# Notebook: a minibinder against a DUF3887 domain-containing protein

The target is a DUF3887 domain-containing protein from Aestuariibaculum, and the sequence used may be a single domain of it. The binder is a 63-residue minibinder.

Target sequence: MKTVIQFICILLISATTSCQSKTDKKKTSEVNRIELAENLSRKLLEAQKSGSYYKLSESEATPTMINGLNEDLQKNAYSQIKSMFGDFEDLKFEALKIYPKNGTSYDIFRFKGTFEKSNEVEIRAVLDKEGKLSGFFVKPWNDKL

Starting design: MKLFLLFYKKKEKKYYLFMVEDGKLYEYDIKTKEAKEVTINEDDYILFFFGDDAELFEEDLEQ

All structures and binding effects below come from a prediction model's view of the interface; none is measured.

The site on the target combines helix residues (M65, L73, Q80, M84) with strand residues running from K97 to I108 and from R124 to P140. It is greasy in places, notably around F136 and F137, and carries positive charge at K97, K101, R124 and K139.

In the starting design, binder strand 5 lies along the target's 134–138 stretch, with binder F48 and F50 making backbone hydrogen bonds to target V138 and F136. The binder's only helix follows, offering E59 to target K97 and D60 to target R124. The loop between them places D52 near target T62 and S134, and D53 near target K101 and Y106. Each candidate below changes the working design, meaning the best one so far.

## 1. E59F

With E59F, the binder is predicted to bind the target more tightly, by a plain margin, and the mutation joins the working design. Position 59 is in the binder's helix, where E59 forms a salt bridge with target K97. F59 gives up that charge pair but packs against target K97, Y99, I108 and L145. The likely reason is that a large aromatic side chain finds more to bury against here than a charged one does. Binder D53 loses its salt bridge with target K101 in the same model.

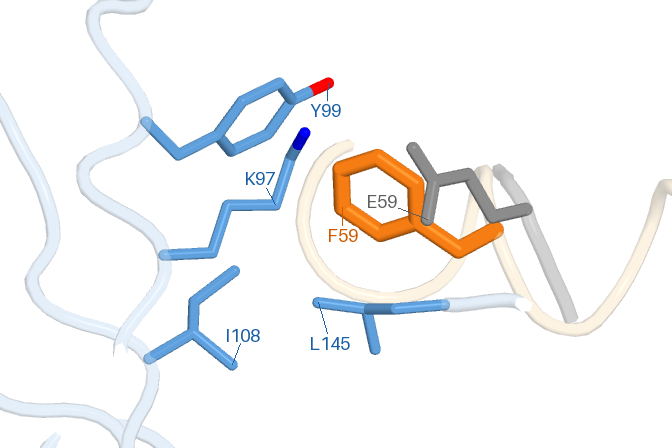
Close-up of E59F with target residues K97, Y99, I108 and L145; the old side chain is gray, the new one orange and the target blue. These views use one predicted model apiece and draw its polar contacts as dashes; the discussion ignores those that don't recur across predictions.

## 2. D60L

Relative to the working design, D60L probably binds worse, a plain predicted loss, so D60 stays. This helix residue forms salt bridges with target R124 and K139. L60 still packs on target R124 and reaches F137, but it cannot pair with either positive charge, which probably accounts for the loss. Binder D53 regains its salt bridge with target K101, and that does not appear to compensate.

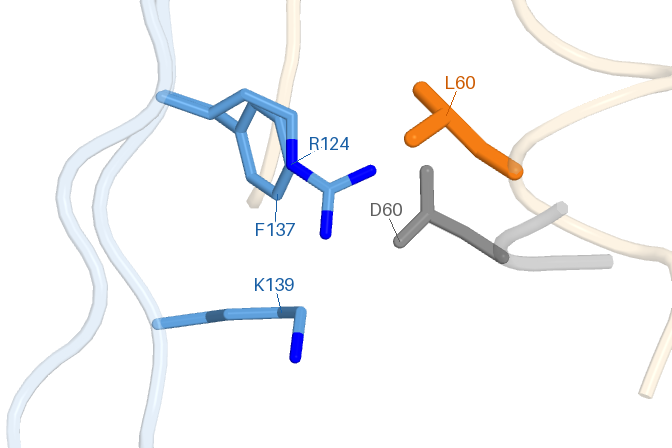
Close-up of D60L with target residues R124, F137 and K139.

## 3. F48K/F49W/D60N

Mut F48K/F49W/D60N | predicted affinity flag: DOWN, by a large margin. The working design is unchanged. Before the change, strand residue F48 packs on target M84, K139 and P140, its neighbor F49 covers target G135, F136 and F137, and D60 holds its two salt bridges. The model gives no trustworthy placement for the new side chains, so their contacts cannot be read. K48 would bring positive charge towards target K139, a plausible problem, but three mutations arrive together and the blame cannot be divided.

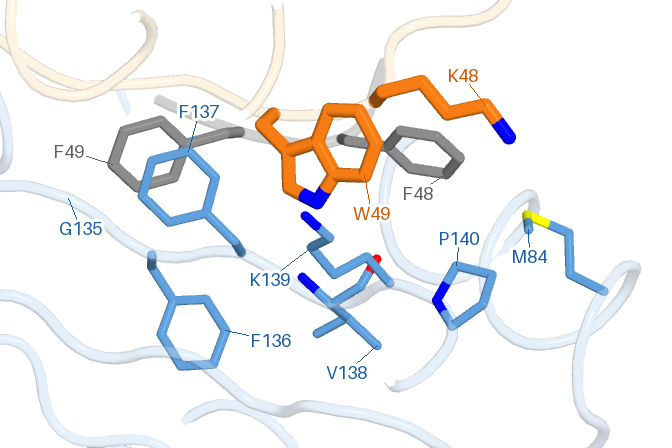
Close-up of F48K and F49W with target residues M84, G135, F136, F137, V138, K139 and P140.

## 4. F49L

The F49L variant should bind the target about as well as the working design, which therefore keeps F49. In strand 5, F49 packs on target G135, F136 and F137. L49 keeps the contact with F137 and adds one with target K139. Both side chains are hydrophobic, so the exchange is probably mild; the model shows no special need for an aromatic ring at this position.

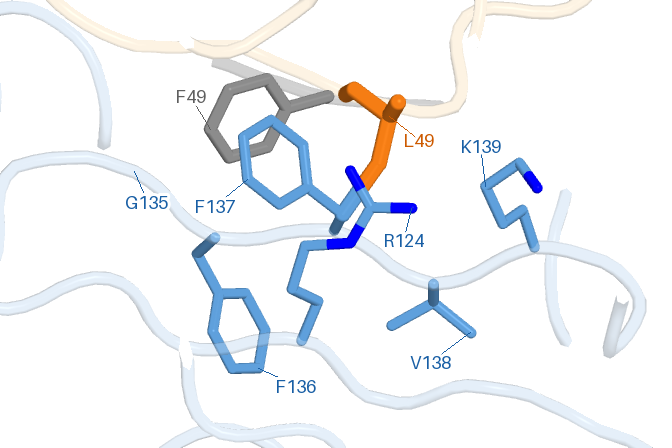
Close-up of F49L with target residues R124, G135, F136, F137, V138 and K139.

## 5. G51D/D52E/D53A

With G51D/D52E/D53A, the binder is predicted to bind the target far less tightly, and none of the three is kept. These positions run from the end of strand 5 into the loop. G51 makes only marginal contact with the target, D52 hydrogen-bonds to target T62 and S134, and D53 hydrogen-bonds to target Y106. Alanine has no polar side chain with which to replace that last bond. Still, the new side chains are not placed reliably, and the trio does not show which change does the damage.

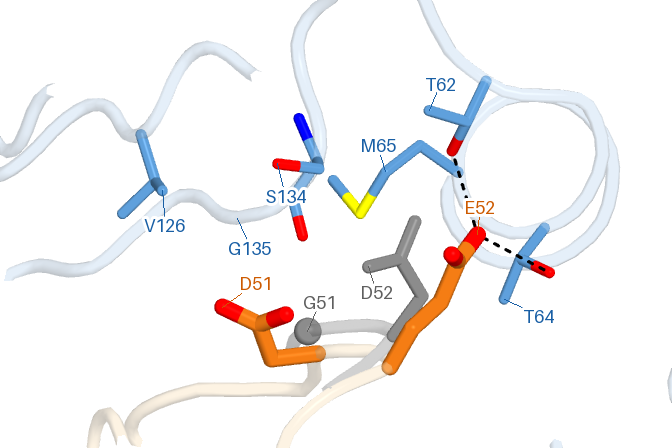
Close-up of G51D and D52E with target residues T62, T64, M65, V126, S134 and G135.

## 6. G23L

Relative to the working design, G23L probably binds much worse, so G23 remains. It sits in a binder loop and only grazes target C9 and I13, which leaves little direct contact to lose. The interface does not explain so large a drop. One possibility is that the loop needs glycine's small size and flexibility, but the variant has no dependable modelled pose to test that against.

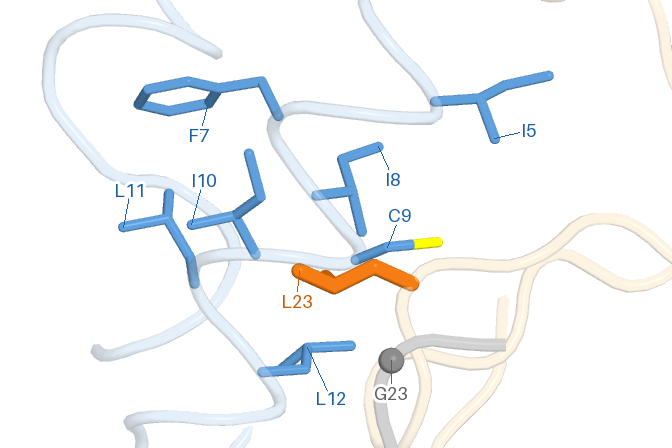
Close-up of G23L, laid onto the earlier design's pose, with target residues I5, F7, I8, C9, I10, L11 and L12.

## 7. E55I

Mut E55I | predicted affinity flag: UP, plainly. I55 enters the working design. At the start of the binder's helix, E55 forms a salt bridge with target K101. I55 loses it, and instead packs on target Y99 and Y106 as well as the K101 side chain. As the two tyrosines offer broad surfaces, a hydrophobic side chain probably suits this spot better than a single charge pair. Binder M1 also picks up target N67, while binder E42 drops a hydrogen bond to target T3.

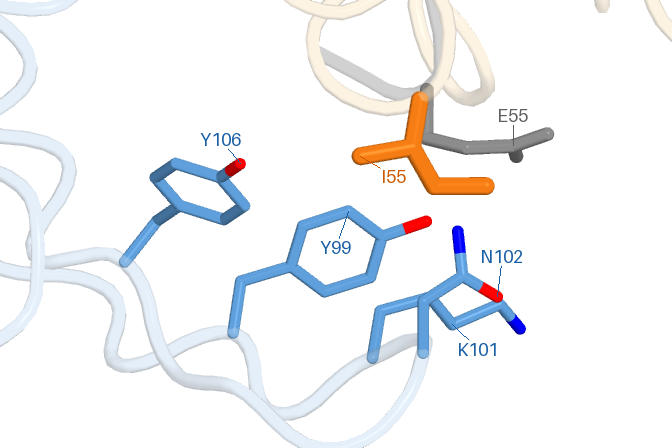
Close-up of E55I with target residues Y99, K101, N102 and Y106.

## 8. L3F/F49G/D52E

The L3F/F49G/D52E variant should bind the target far more tightly than the working design, and all three mutations are carried forward. In strand 1, L3 packs on target T64 and G68; F3 keeps only G68. In strand 5, F49 packs on target F137, while G49 scarcely meets it. In the loop, E52 retains D52's hydrogen bonds to target T62 and S134 and adds packing on T62, despite lying near the like charge of target D128. Elsewhere, binder L6 gains target F137 and K139. The longer acidic side chain may help, but the set does not reveal which mutation matters most.

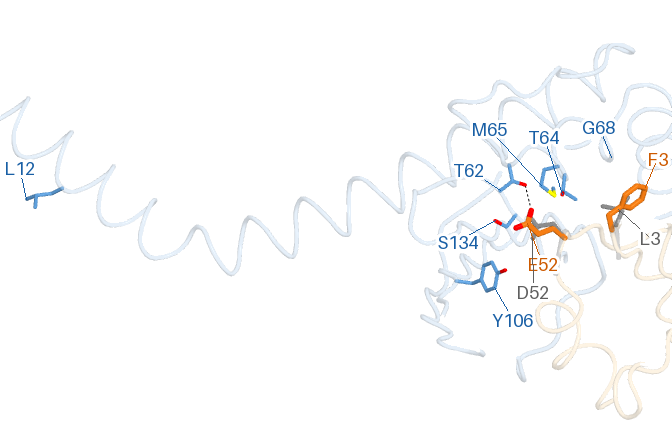
Close-up of L3F and D52E with target residues L12, T62, T64, M65, G68, Y106 and S134.

## 9. I30P/L56E/F59Y

With I30P/L56E/F59Y, the binder appears, by prediction, to bind the target about as tightly as before, and the working design stands. Position 30 is in a loop without steady target contact, before or after. In the helix, E56 loses L56's packing on target Y106, keeps V126 and hydrogen-bonds to target S134. Y59 holds only L145 of the four target residues that F59 covers. Gains such as F3 packing on target T64 and L73 may offset these losses, though the trio cannot settle it.

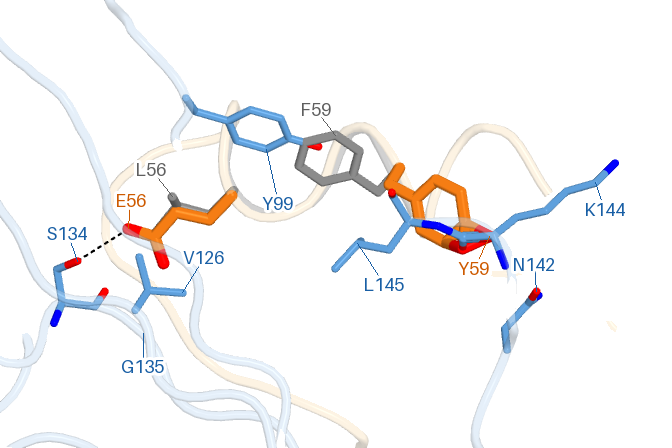
Close-up of L56E and F59Y with target residues Y99, V126, S134, G135, N142, K144 and L145.

## 10. F50Q/F59Y/D60F

Relative to the working design, F50Q/F59Y/D60F probably binds about the same, and is not adopted. In strand 5, F50 packs on target M65, G68, L69 and L73. Q50 keeps the two leucines and the backbone pairing with target F136, and its polar side chain adds a hydrogen bond to that residue's backbone. Y59 retains target Y99 and L145. F60 gives up D60's salt bridges but packs on target R124, F137 and K139. Losses and gains may cancel; no single mutation can be judged from this group.

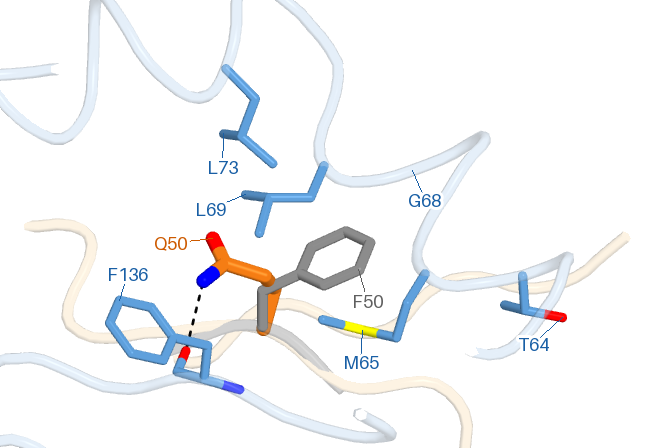
Close-up of F50Q with target residues T64, M65, G68, L69, L73 and F136.

## 11. E42T

Mut E42T | predicted affinity flag: FLAT. The working design keeps E42. This loop residue has no steady contact with the target in the working design, and T42 has none either. With nothing at the interface exchanged directly, a level result is unsurprising. The one shift is distant: binder L56 now packs on target S134.

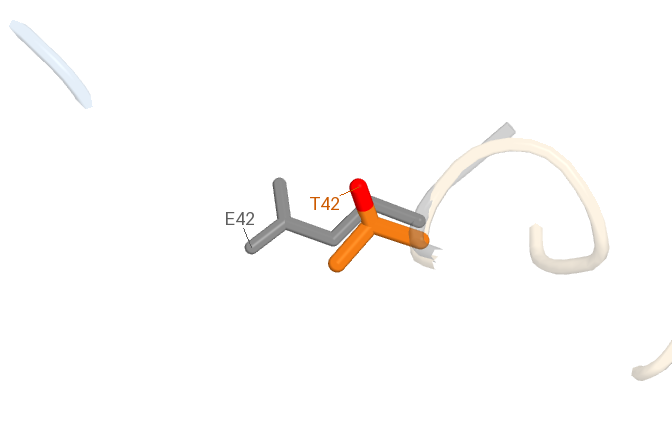
Close-up of E42T, where no target residue is close enough to be drawn.

## 12. I46V

The I46V variant should bind the target about as well as the working design, and I46 is retained. From strand 5, I46 packs on target Q80 and M84. V46 holds on to M84 but no longer reaches Q80. The two side chains are both hydrophobic and differ little in size, which probably explains why the trimmed contact has no clear predicted cost.

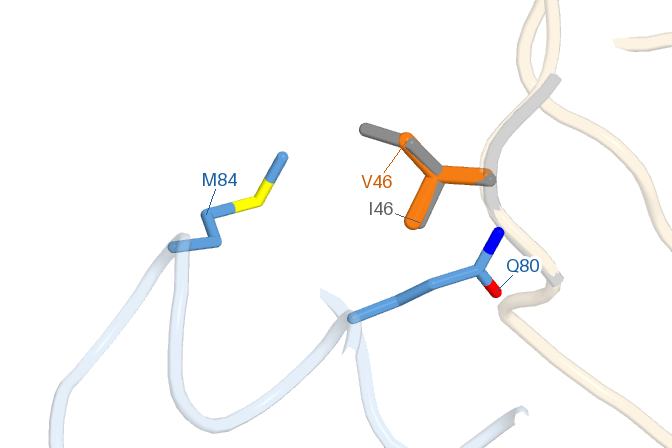
Close-up of I46V with target residues Q80 and M84.

## 13. Y45V

With Y45V, the binder is predicted to bind the target about equally tightly, so Y45 stays in place. This strand 5 residue meets the target through its backbone, which hydrogen-bonds to target Q80. V45 makes the same bond. Since the side chain is not what forms it, exchanging an aromatic residue for a smaller one probably matters little here.

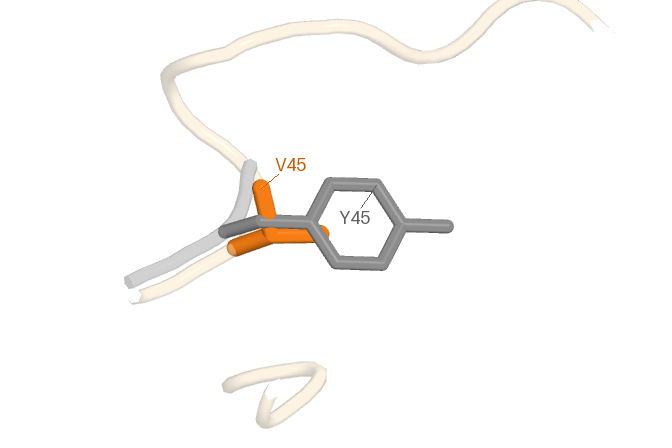
Close-up of Y45V, where no target residue is close enough to be drawn.

## 14. F57V

Relative to the working design, F57V probably binds worse, a plain predicted loss, and F57 is kept. In the helix, F57 packs on target F137. V57 touches the same residue, but it is smaller and has no ring, so it probably covers target F137 less well. Other contacts move too: binder F50 loses target L73, and binder I46 loses Q80, while binder L56 gains R124 and F137.

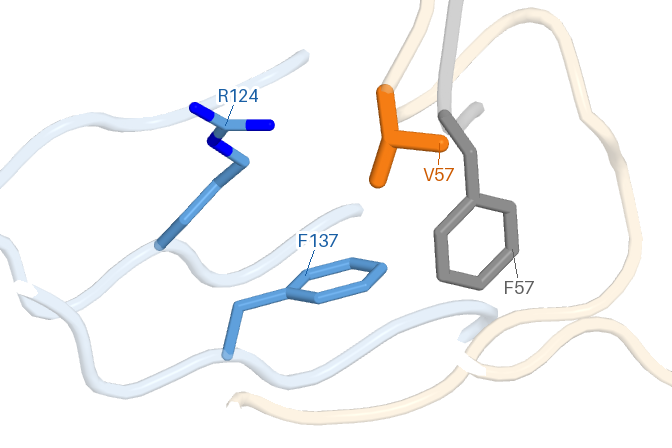
Close-up of F57V with target residues R124 and F137.

## 15. D53N

Mut D53N | predicted affinity flag: FLAT. D53 remains in the working design. This loop residue hydrogen-bonds to target Y106, and N53 does the same. Asparagine is similar in size and still polar but carries no charge, so the negative charge itself is probably not essential at this position.

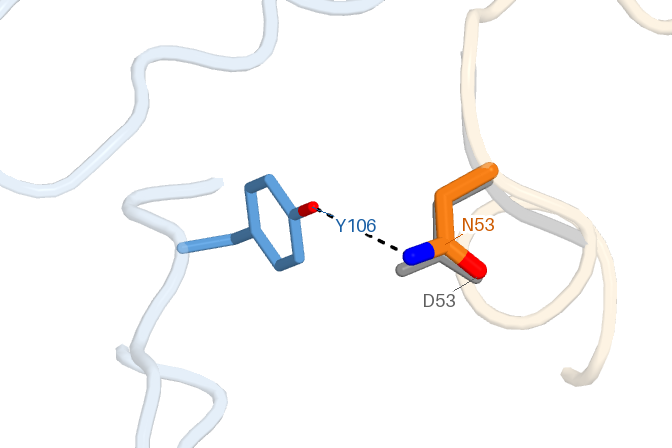
Close-up of D53N with target residue Y106.

## 16. G51F

The G51F variant should bind the target less tightly than the working design, by a plain margin, and G51 stays. Glycine here, at the end of strand 5, barely meets target M65, S134 and G135. F51 does gain packing on target F137, but binder F57 loses that same residue, and binder E58 loses its hydrogen bond to target Y99. The bulky ring probably displaces better-placed neighbors.

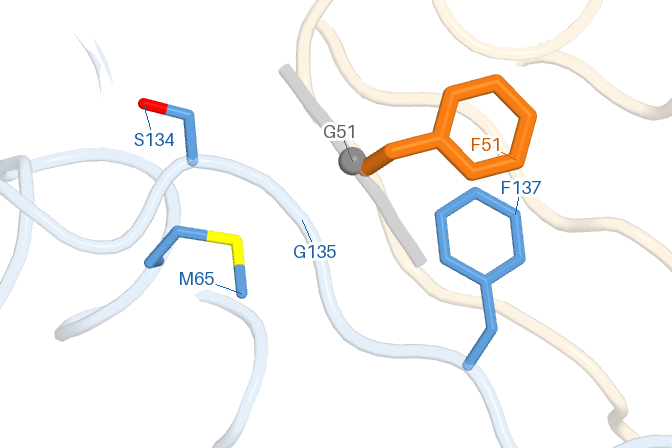
Close-up of G51F with target residues M65, S134, G135 and F137.

## 17. G49M/E52D/F59E

With G49M/E52D/F59E, the binder is predicted to bind the target far less tightly, and the working design is unchanged. M49 gains packing on target F137. D52 keeps its contacts with target S134 but loses the hydrogen bond to T62 and the packing on T62 and T64. E59 touches only L145, where F59 also covers target K97, Y99 and I108. Swapping a large hydrophobic side chain for a charged one probably contributes, but the whole pose shifts and the three effects cannot be separated.

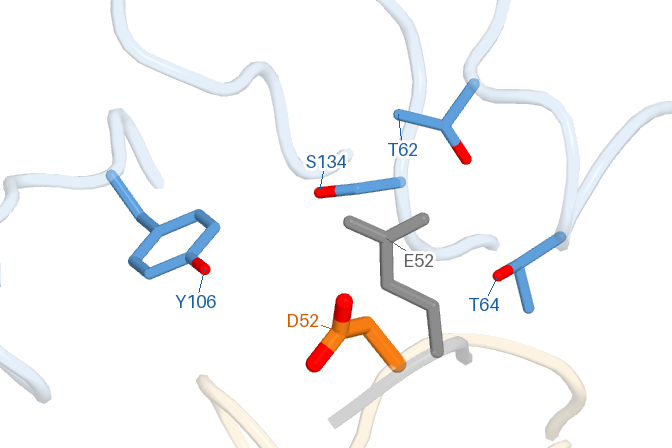
Close-up of E52D with target residues T62, T64, Y106 and S134.

## 18. D53E

Relative to the working design, D53E probably binds about the same, so D53 is left alone. E53 keeps the negative charge on a longer side chain, yet loses the hydrogen bond to target Y106 and only grazes that residue. Binder Q63 also drops its hydrogen bond to target N142, while binder L56 gains packing on target S134. The contacts alone do not explain why these losses carry no clear predicted penalty.

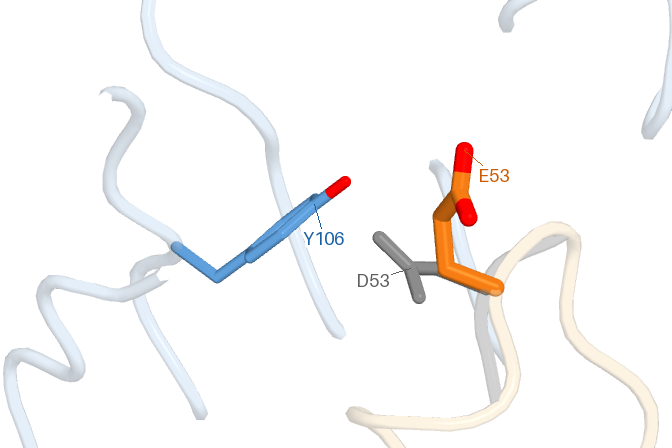
Close-up of D53E with target residue Y106.

## 19. F48W

Mut F48W | predicted affinity flag: FLAT. F48 is retained. W48 keeps everything F48 has, namely packing on target M84, K139 and P140 and backbone pairing with V138, and adds target F85. Both residues are large and aromatic, so the similar result is reasonable. Binder I46 loses target Q80, which may offset the extra contact.

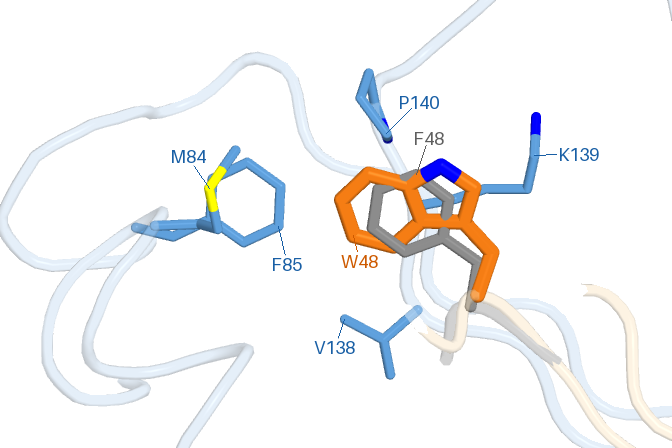
Close-up of F48W with target residues M84, F85, V138, K139 and P140.

## The best design

The overall best is candidate 8, which carries L3F, F49G, D52E, E55I and E59F. It is predicted to bind far better than the starting design, with a confidently modelled interface.

Final design: MKFFLLFYKKKEKKYYLFMVEDGKLYEYDIKTKEAKEVTINEDDYILFGFGEDAILFEFDLEQ

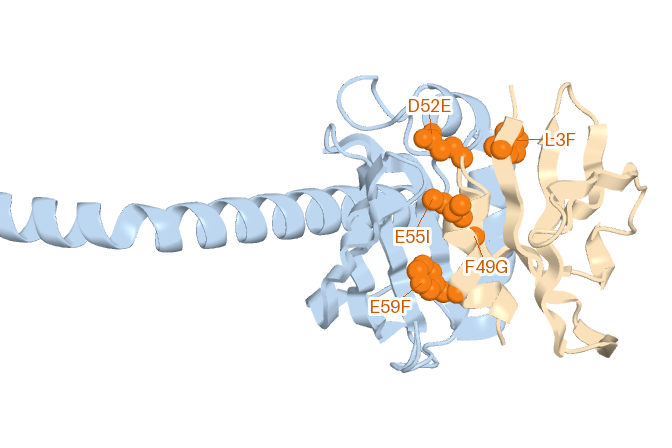
The whole final complex, with the target in pale blue, the binder in pale orange and the side chains that differ from the start as orange spheres.

## What this target wants from a binder

The predictions favor a hydrophobic face on the binder's helix. Position 55 does better with isoleucine than glutamate, against target Y99, K101 and Y106. Position 59 favors phenylalanine over glutamate, against target K97, Y99, I108 and L145; tyrosine appears only in level groups. Position 57 favors phenylalanine over valine, against target F137.

Charge still has a place. Position 60 favors aspartate, facing target R124 and K139: leucine alone is worse, although phenylalanine passes within a level group. Position 52 seems to want an acidic residue near target T62 and S134, with glutamate part of the strongest group. Position 53 accepts aspartate, asparagine or glutamate.

On strand 5, position 48 suits a large aromatic residue, phenylalanine or tryptophan, against target M84, K139 and P140. Position 50 carries phenylalanine over target M65 and L73, with glutamine tolerated in one group. Position 49 is less certain: phenylalanine and leucine are level, and glycine belongs to the strongest group. Positions 42, 45 and 46 tolerate the single changes tried.

What to avoid, on these predictions, is bulk at glycines 23 and 51, and loss of the acidic residue at 60 for leucine. Lysine at 48 and alanine at 53 appear only in groups that fail together, so they are suspects, not proven faults.